Nanobody substitutions against a Planctomycetota CHC2-type zinc finger protein

The target was the zinc finger CHC2-type domain-containing protein of a Planctomycetota bacterium.

Target sequence, possibly one domain of the protein: MPGVDFDLLRSEITMQQVLDEIGFRATHRDGDQLRGPCQVHGSTSPHSRACSVNLREGRYYCHKCKSHGNQLELYAAVKNTTVYQAAVDLCHALGRDVPWITRW

Starting nanobody (both chains are numbered sequentially, not by an antibody scheme): QVQLQESGGGLVMTGGSLRLSCAVSGRTLSISFVAWFRQAPGKEREFVSGMDLYGGSTYSADSVKDRFTISRDKTKNTVYLQMNSLKPEDTAVYYCAAADSSFAYRYLNEDNYMYWGQGTQVTVSS

This is the structural model for those sequences.
């Protein structure tokens, strides 16, 4: 099974694009820092601020379920799949080629 | 970008010990989990041992849990695998892998690791 160029994808697929794909709706915004309901554990309130997202760094952290990581890992967590499969699925959802590489 | 560099592999007699090192460089502050995988000739790559860098919890495959210990040196950004009581079936290429996310139950699956080293050969002779 071929490898995926994760460094390239992290630079070309933004956290904002991932947030759009998973339906994240910020309930608070301060520059690049967002707060809102967590799609990983499924916040019960639409006003929840449990999930922190930093758009510039491309990272998230849920203060309730402690899920965290980069934008590819967020998509994987929300879709309950591997990071490899999430990268493939995101490329397809965004209409771009998967950047295949020889593993290591 | 994150880079992983394994070292410490080599040839050792059955019953011997080795300590593997995985030096982590680059954007190291985002790394939440480091693991060792191994691949013997003709076999699939398998999880050996891993560590959650935030909580310090460690995990090991049943086949090695009494003989291998994973640890780290925070000051050197280095993770170690101490391998004791080595057996011929431990012969493999050992890979260090890392992820930005903490895994509850998914640390066994290599497809959850974005960063990989080049591997280091461990050979255990009879």

All structures were computer models, and the effects on binding were predicted from them rather than measured.

Trial 1 changed S to D at position 101, in the binder's CDR3. The predicted effect on binding was a large reduction from the working design, the best so far and at this point the starting nanobody. S101 had hydrogen bonded to the backbone of target H68 and lain against target E73, which its own backbone also bonded. The variant could not be placed reliably, perhaps because the new carboxylate repelled E73.

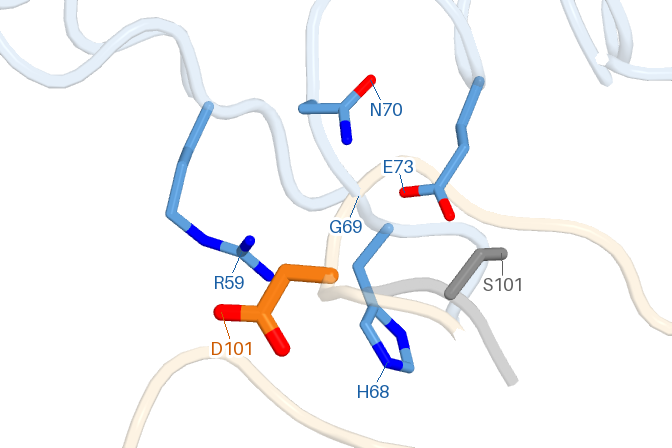
S to D at position 101, overlaid on the earlier pose near target H68 and E73, with the old side chain gray, the new one orange and target residues blue. Each close-up shows one of several predicted models, with close polar atoms joined by dashes; the text goes by what most predictions agree on, which may be fewer bonds.

Trial 2 changed R to Q at position 27, in CDR1. With this substitution, the binder was expected to fall far short of the working design. R27 had formed a salt bridge with target E57, despite lying near the positive target R10. No dependable pose emerged with neutral Q, suggesting that the bridge outweighed the repulsion.

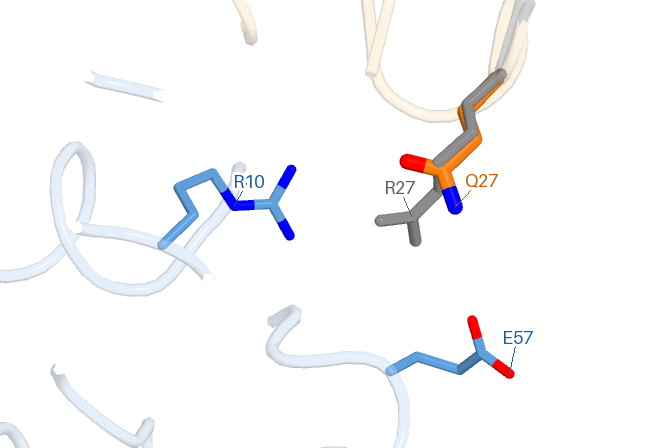
R to Q at position 27, overlaid on the earlier pose with target R10 and E57.

Trial 3 changed M to E at position 114, in CDR3, and predicted binding deteriorated sharply. M114 had nestled among target F6, R10, N70, L72, E73 and V83. The variant's placement was uncertain. Putting a charge against partly hydrophobic surface and beside E73 may have been costly in this version of the binder.

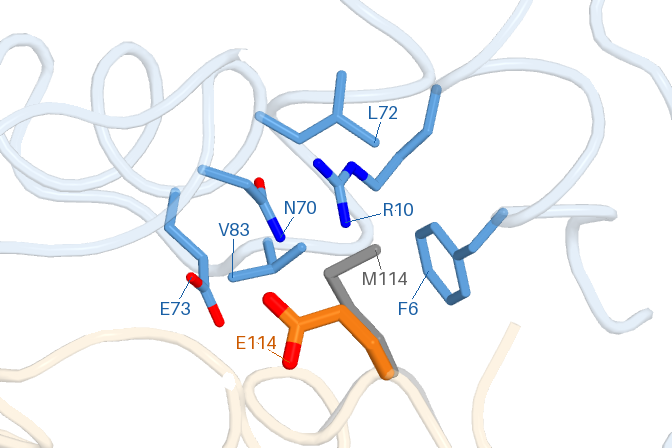
M to E at position 114, overlaid on the earlier pose with target F6, R10, L72, E73 and V83.

Trial 4 changed R to K at position 106, in CDR3. The computed verdict was an improved binder. R106 had only grazed target A76, A77, N80 and T81, whereas K106 hydrogen bonded to the backbone of T81. The charge was the same, so the smaller amine probably fitted this polar spot better. K106 entered the working design.

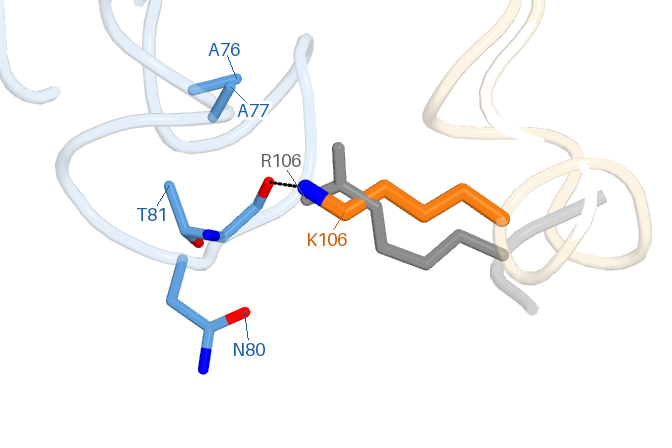
R to K at position 106, with target A76, A77, N80 and T81.

Trial 5 changed S to R at position 102, in CDR3. Carrying it, the binder was predicted to be greatly impaired relative to the working design. S102 had hydrogen bonded to target H68. The variant found no trustworthy pose, possibly because the long, charged side chain lacked room there.

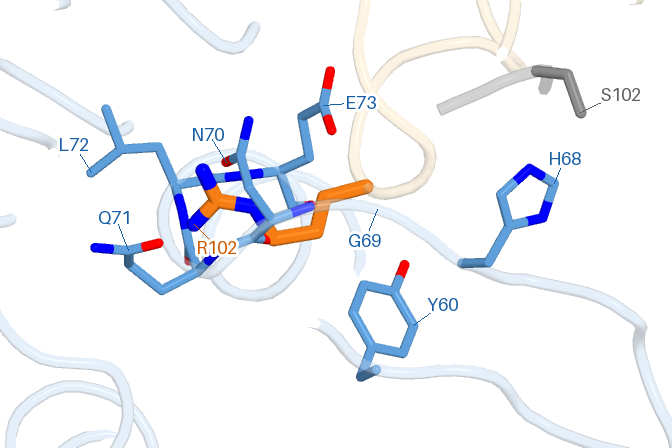
S to R at position 102, overlaid on the earlier pose near target H68, G69 and N70.

Trial 6 changed D to S at position 100, in CDR3. The modelled effect was a large reduction in binding. D100 had touched and hydrogen bonded to target N70, close to the like charge of target E73. S100 kept the backbone bonds to target R59 and E73 and added a hydrogen bond to E73, while binder S102 gained a backbone bond with target H68. However, the N70 contact disappeared, along with a negative charge near target R10 and R59, and these losses apparently mattered more.

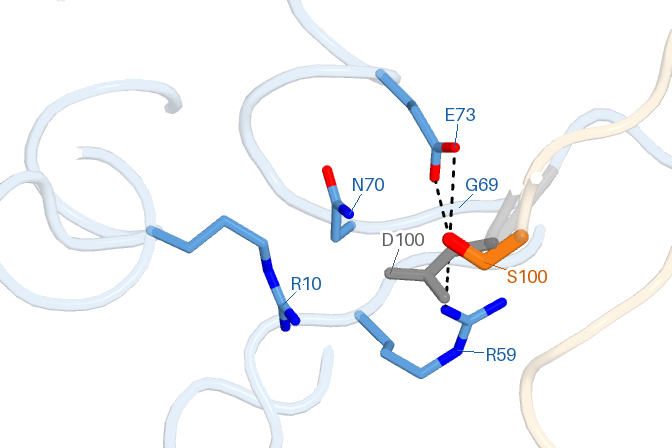
D to S at position 100, with target R10, R59, N70 and E73.

Trial 7 changed M to A at position 114. With A there, the binder was expected to underperform the working design by a wide margin. M114 had rested against target F6, R10, E73 and V83, and the variant had no reliable pose. A single methyl group presumably left too much of that surface uncovered.

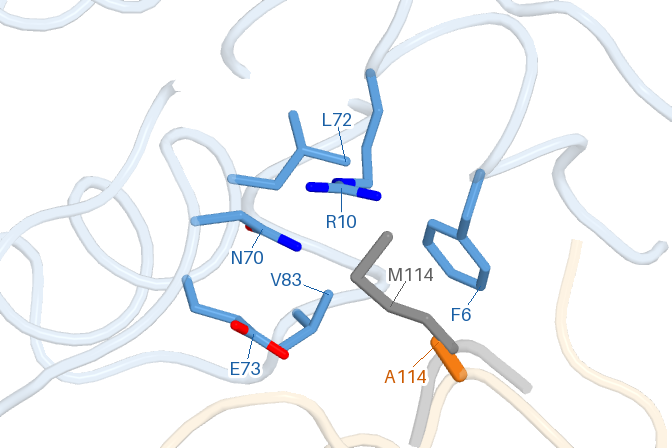
M to A at position 114, with target F6, R10, E73 and V83.

Trial 8 changed D to F at position 111, in CDR3, and predicted binding improved. Like D111, F111 lay against target T82 and Y84 and made backbone hydrogen bonds with target V83 and Y84. It gave up a salt bridge to target R103 but reached target M1, while binder S102 lost its bond to target H68. The aromatic ring's broader nonpolar contact seemed worth more than the charge pair. F111 joined K106 in the working design.

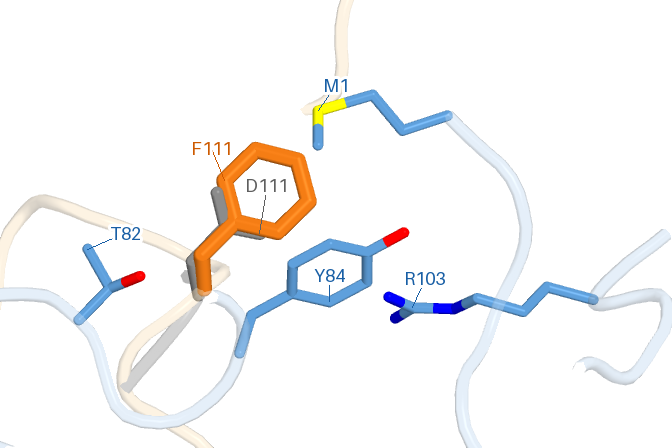
D to F at position 111, with target M1, T82, Y84 and R103.

Trial 9 changed Y to T at position 113, in CDR3. The predicted verdict was a severely impaired binder. Y113 had only brushed target F6 and V83, yet the variant could not be positioned with confidence. Such light contact did not explain the loss, though the ring may have supported the loop's shape.

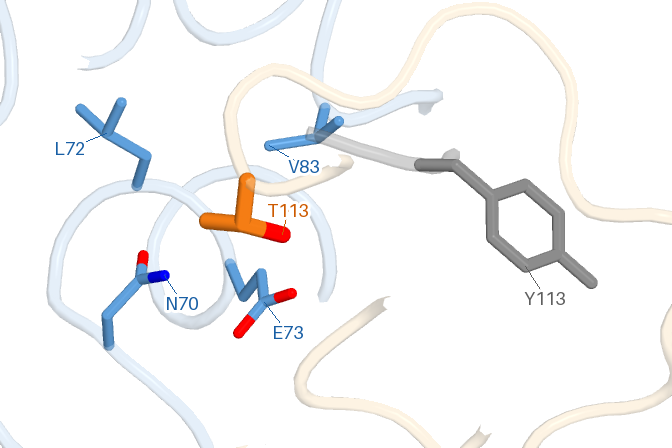
Y to T at position 113, overlaid on the earlier pose near target L72, E73 and V83.

Trial 10 changed Y to L at position 115, in CDR3. Carrying it, the binder was weaker in predicted binding than the working design. Y115 had skimmed target D7, R10 and N70, while L115 made no lasting contact. Binder Q1 also lost touch with D7, and binder R27 moved away from R10. This polar edge may have suited the longer, hydroxyl-bearing Y better.

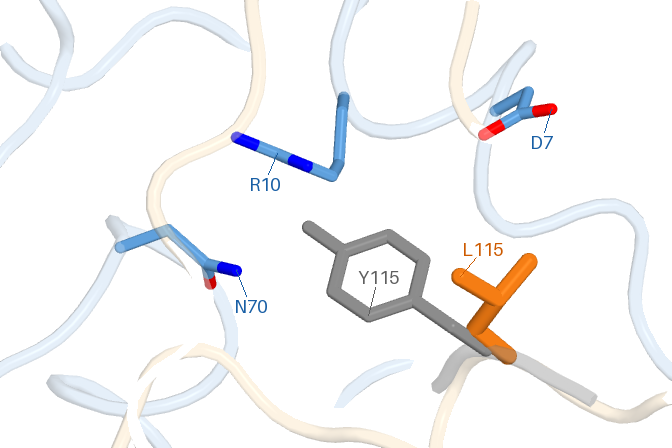
Y to L at position 115, with target D7, R10 and N70.

Trial 11 changed D to E at position 100. The computed effect on binding was an improvement. D100 had formed salt bridges with target R10 and R59 in the starting model, but lacked them in the working design, where it touched target G69. E100 made both bridges and kept the hydrogen bond to target N70 and the backbone bond to target E73. Its extra methylene probably let it reach both positive groups, offsetting the nearby E73 charge. E100 was carried forward with K106 and F111.

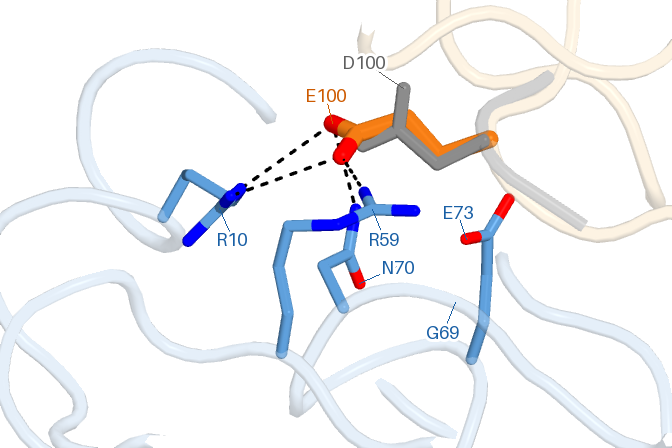
D to E at position 100, with target R10, R59, G69, N70 and E73.

Trial 12 changed E to L at position 100. With this substitution, the binder was expected to trail the working design badly. L could neither form salt bridges with target R10 and R59 nor hydrogen bond to target N70 through its side chain, and no dependable pose was found. Roughly similar bulk appeared to be no replacement for the carboxylate.

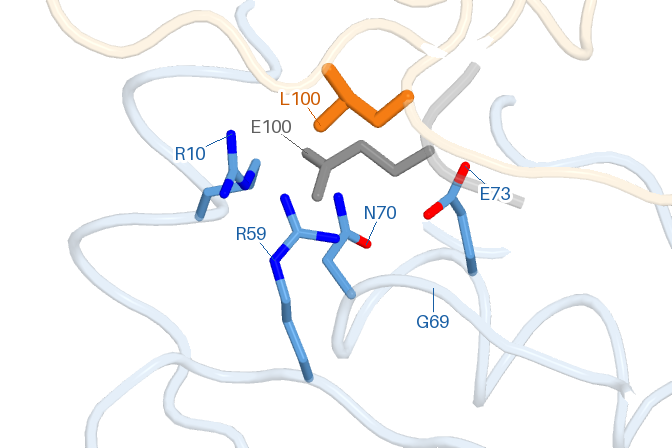
E to L at position 100, with target R10, R59, N70 and E73.

Trial 13 changed Y to W at position 54, in CDR2, and predicted binding held steady. Both rings made only glancing contact with target H68, so the larger one seemed to find nothing more to hold. The working design kept Y54.

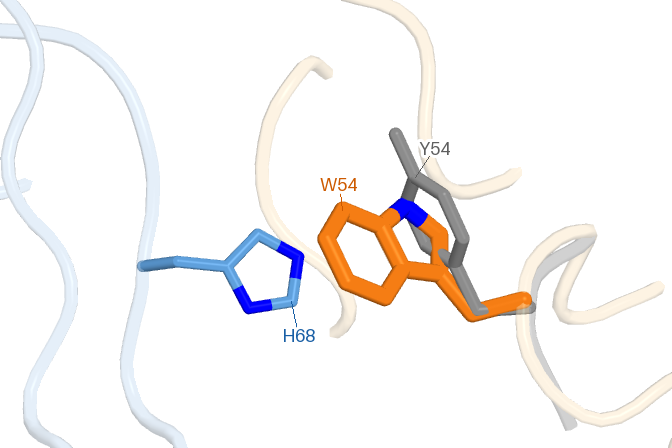
Y to W at position 54, with target H68.

Trial 14 changed S to R at position 101. The modelled verdict was a much impaired binder. R101 still lay against target E73 and kept the backbone bond to it, and binder M114 gained contact with target N70. But the hydrogen bond to the backbone of target H68 was lost, and no salt bridge with E73 formed. Since D had also fared poorly, the site probably needed the small hydroxyl of S more than either charge.

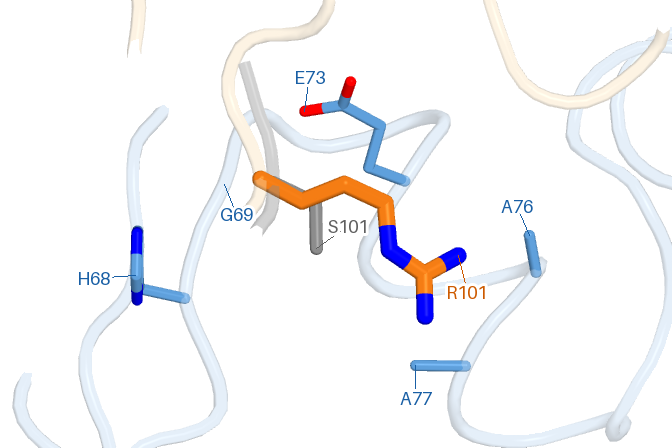
S to R at position 101, with target H68, G69, E73, A76 and A77.

Trial 15 changed S to G at position 30, in CDR1. Carrying it, the binder was essentially unchanged in predicted binding. Either residue lay just within reach of target R59, suggesting that the hydroxyl contributed little. Binder M114 picked up contact with target N70, to no evident benefit, and S30 stayed.

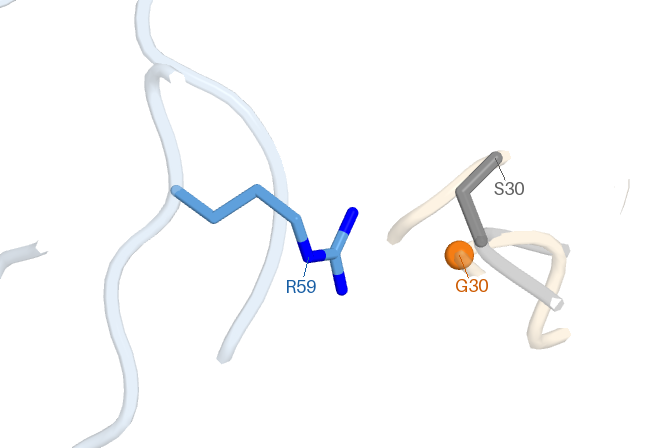
S to G at position 30, with target R59.

Trial 16 changed E to Y at position 100. The predicted effect was a large reduction in binding. The charge that had paired with target R10 and R59 was gone, and the variant's placement was uncertain. Small polar, aliphatic and aromatic replacements had now all done badly here, pointing to a need for an acidic side chain.

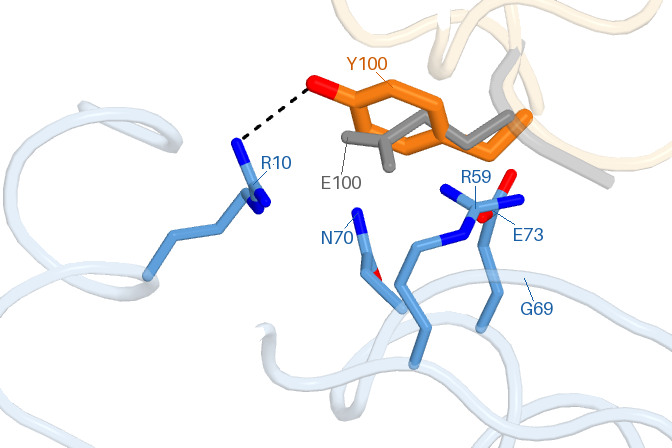
E to Y at position 100, with target R10, R59, N70 and E73.

Trial 17 changed A to R at position 99, in CDR3. With R there, the binder was expected to fall well below the working design. Like A99, R99 only grazed target E73 and made no salt bridge. Binder M114 traded contact with target L72 for N70, and binder framework residues R45 and W116 met target W104, with R45 leaving target R103. These shifts did not clearly explain the loss, though the added bulk may have displaced the loop.

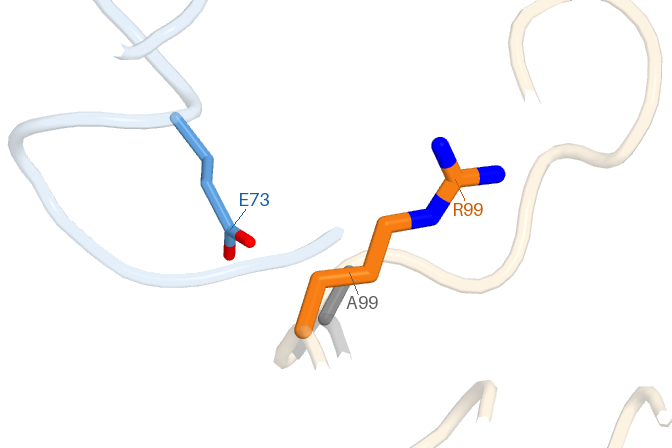
A to R at position 99, with target E73.

Trial 18 changed E to K at position 110, in CDR3, and predicted binding stayed about level. The salt bridge from E110 to target R103 was lost, but K110 and binder F111 both gained contact with target W104, and binder R45 no longer sat near the like charge of R103. Gains and losses plausibly cancelled. The working design retained E110.

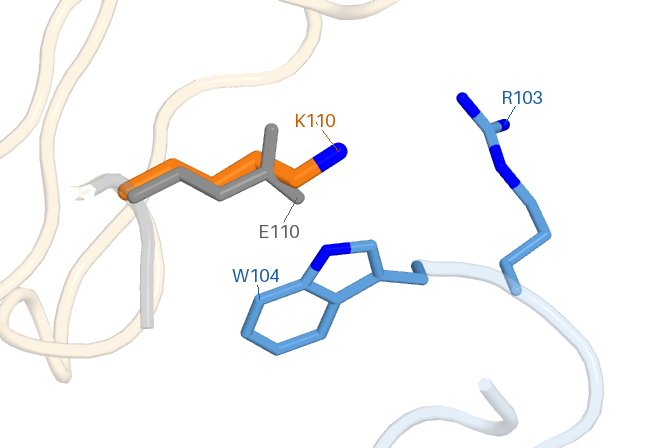
E to K at position 110, with target R103 and W104.

Trial 19 changed M to E at position 114 again, now alongside E100, K106 and F111. The computed verdict was an equivalent binder. E114 kept contact with target F6 and V83, lost target L72 and sat near the like charge of target E73, but formed a salt bridge with target R10 and a hydrogen bond to target N70. Binder Y115 also touched and bonded R10, while binder E100 lost its bridge to R10 and binder R27 moved away from it. R10 thus seemed to have exchanged partners for no net gain, and M114 stayed. The contrast with trial 3 suggested that tolerance for E depended on the rest of the loop, though no single substitution could be credited.

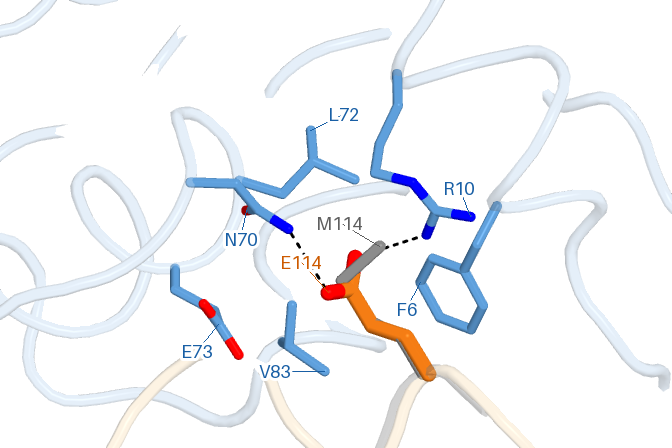
M to E at position 114, with target F6, R10, N70, L72, E73 and V83.

The best design overall came from trial 11 and combined R to K at position 106, D to F at position 111 and D to E at position 100. It was predicted to bind far better than the starting nanobody, with a confidently modelled interface.

Final sequence: QVQLQESGGGLVMTGGSLRLSCAVSGRTLSISFVAWFRQAPGKEREFVSGMDLYGGSTYSADSVKDRFTISRDKTKNTVYLQMNSLKPEDTAVYYCAAAESSFAYKYLNEFNYMYWGQGTQVTVSS

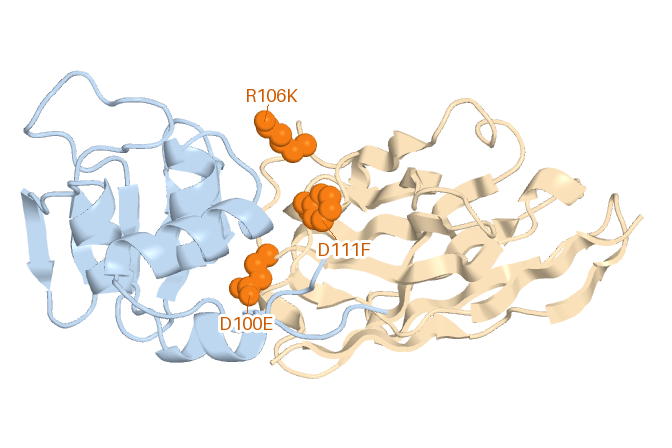
The final complex, with the target pale blue, the binder pale orange and the side chains that differ from the start as orange spheres.

The predictions favored an interface carried mainly by CDR3. Binder position 100 needed an acid, preferably E, to reach target R10 and R59 and bond to N70. Binder positions 101 and 102 did best as small S residues bonding to target H68. Position 111 favored aromatic F against target M1, T82 and Y84, with its backbone paired to V83 and Y84. Position 114 suited a long side chain over target F6 and V83, and M was the safer choice because E was tolerated only in the later background. At position 106, K was preferred, bonding to the backbone of target T81 or, in the final model, to N80. In CDR1, the predictions favored keeping R27 opposite target E57.

The models argued against uncharged residues at binder position 100, R at 99, 101 or 102, D at 101 and A at 114. They also disfavored replacing binder Y113 or Y115 with smaller residues, despite their light contacts. The substitutions tried at positions 30, 54 and 110 made little predicted difference.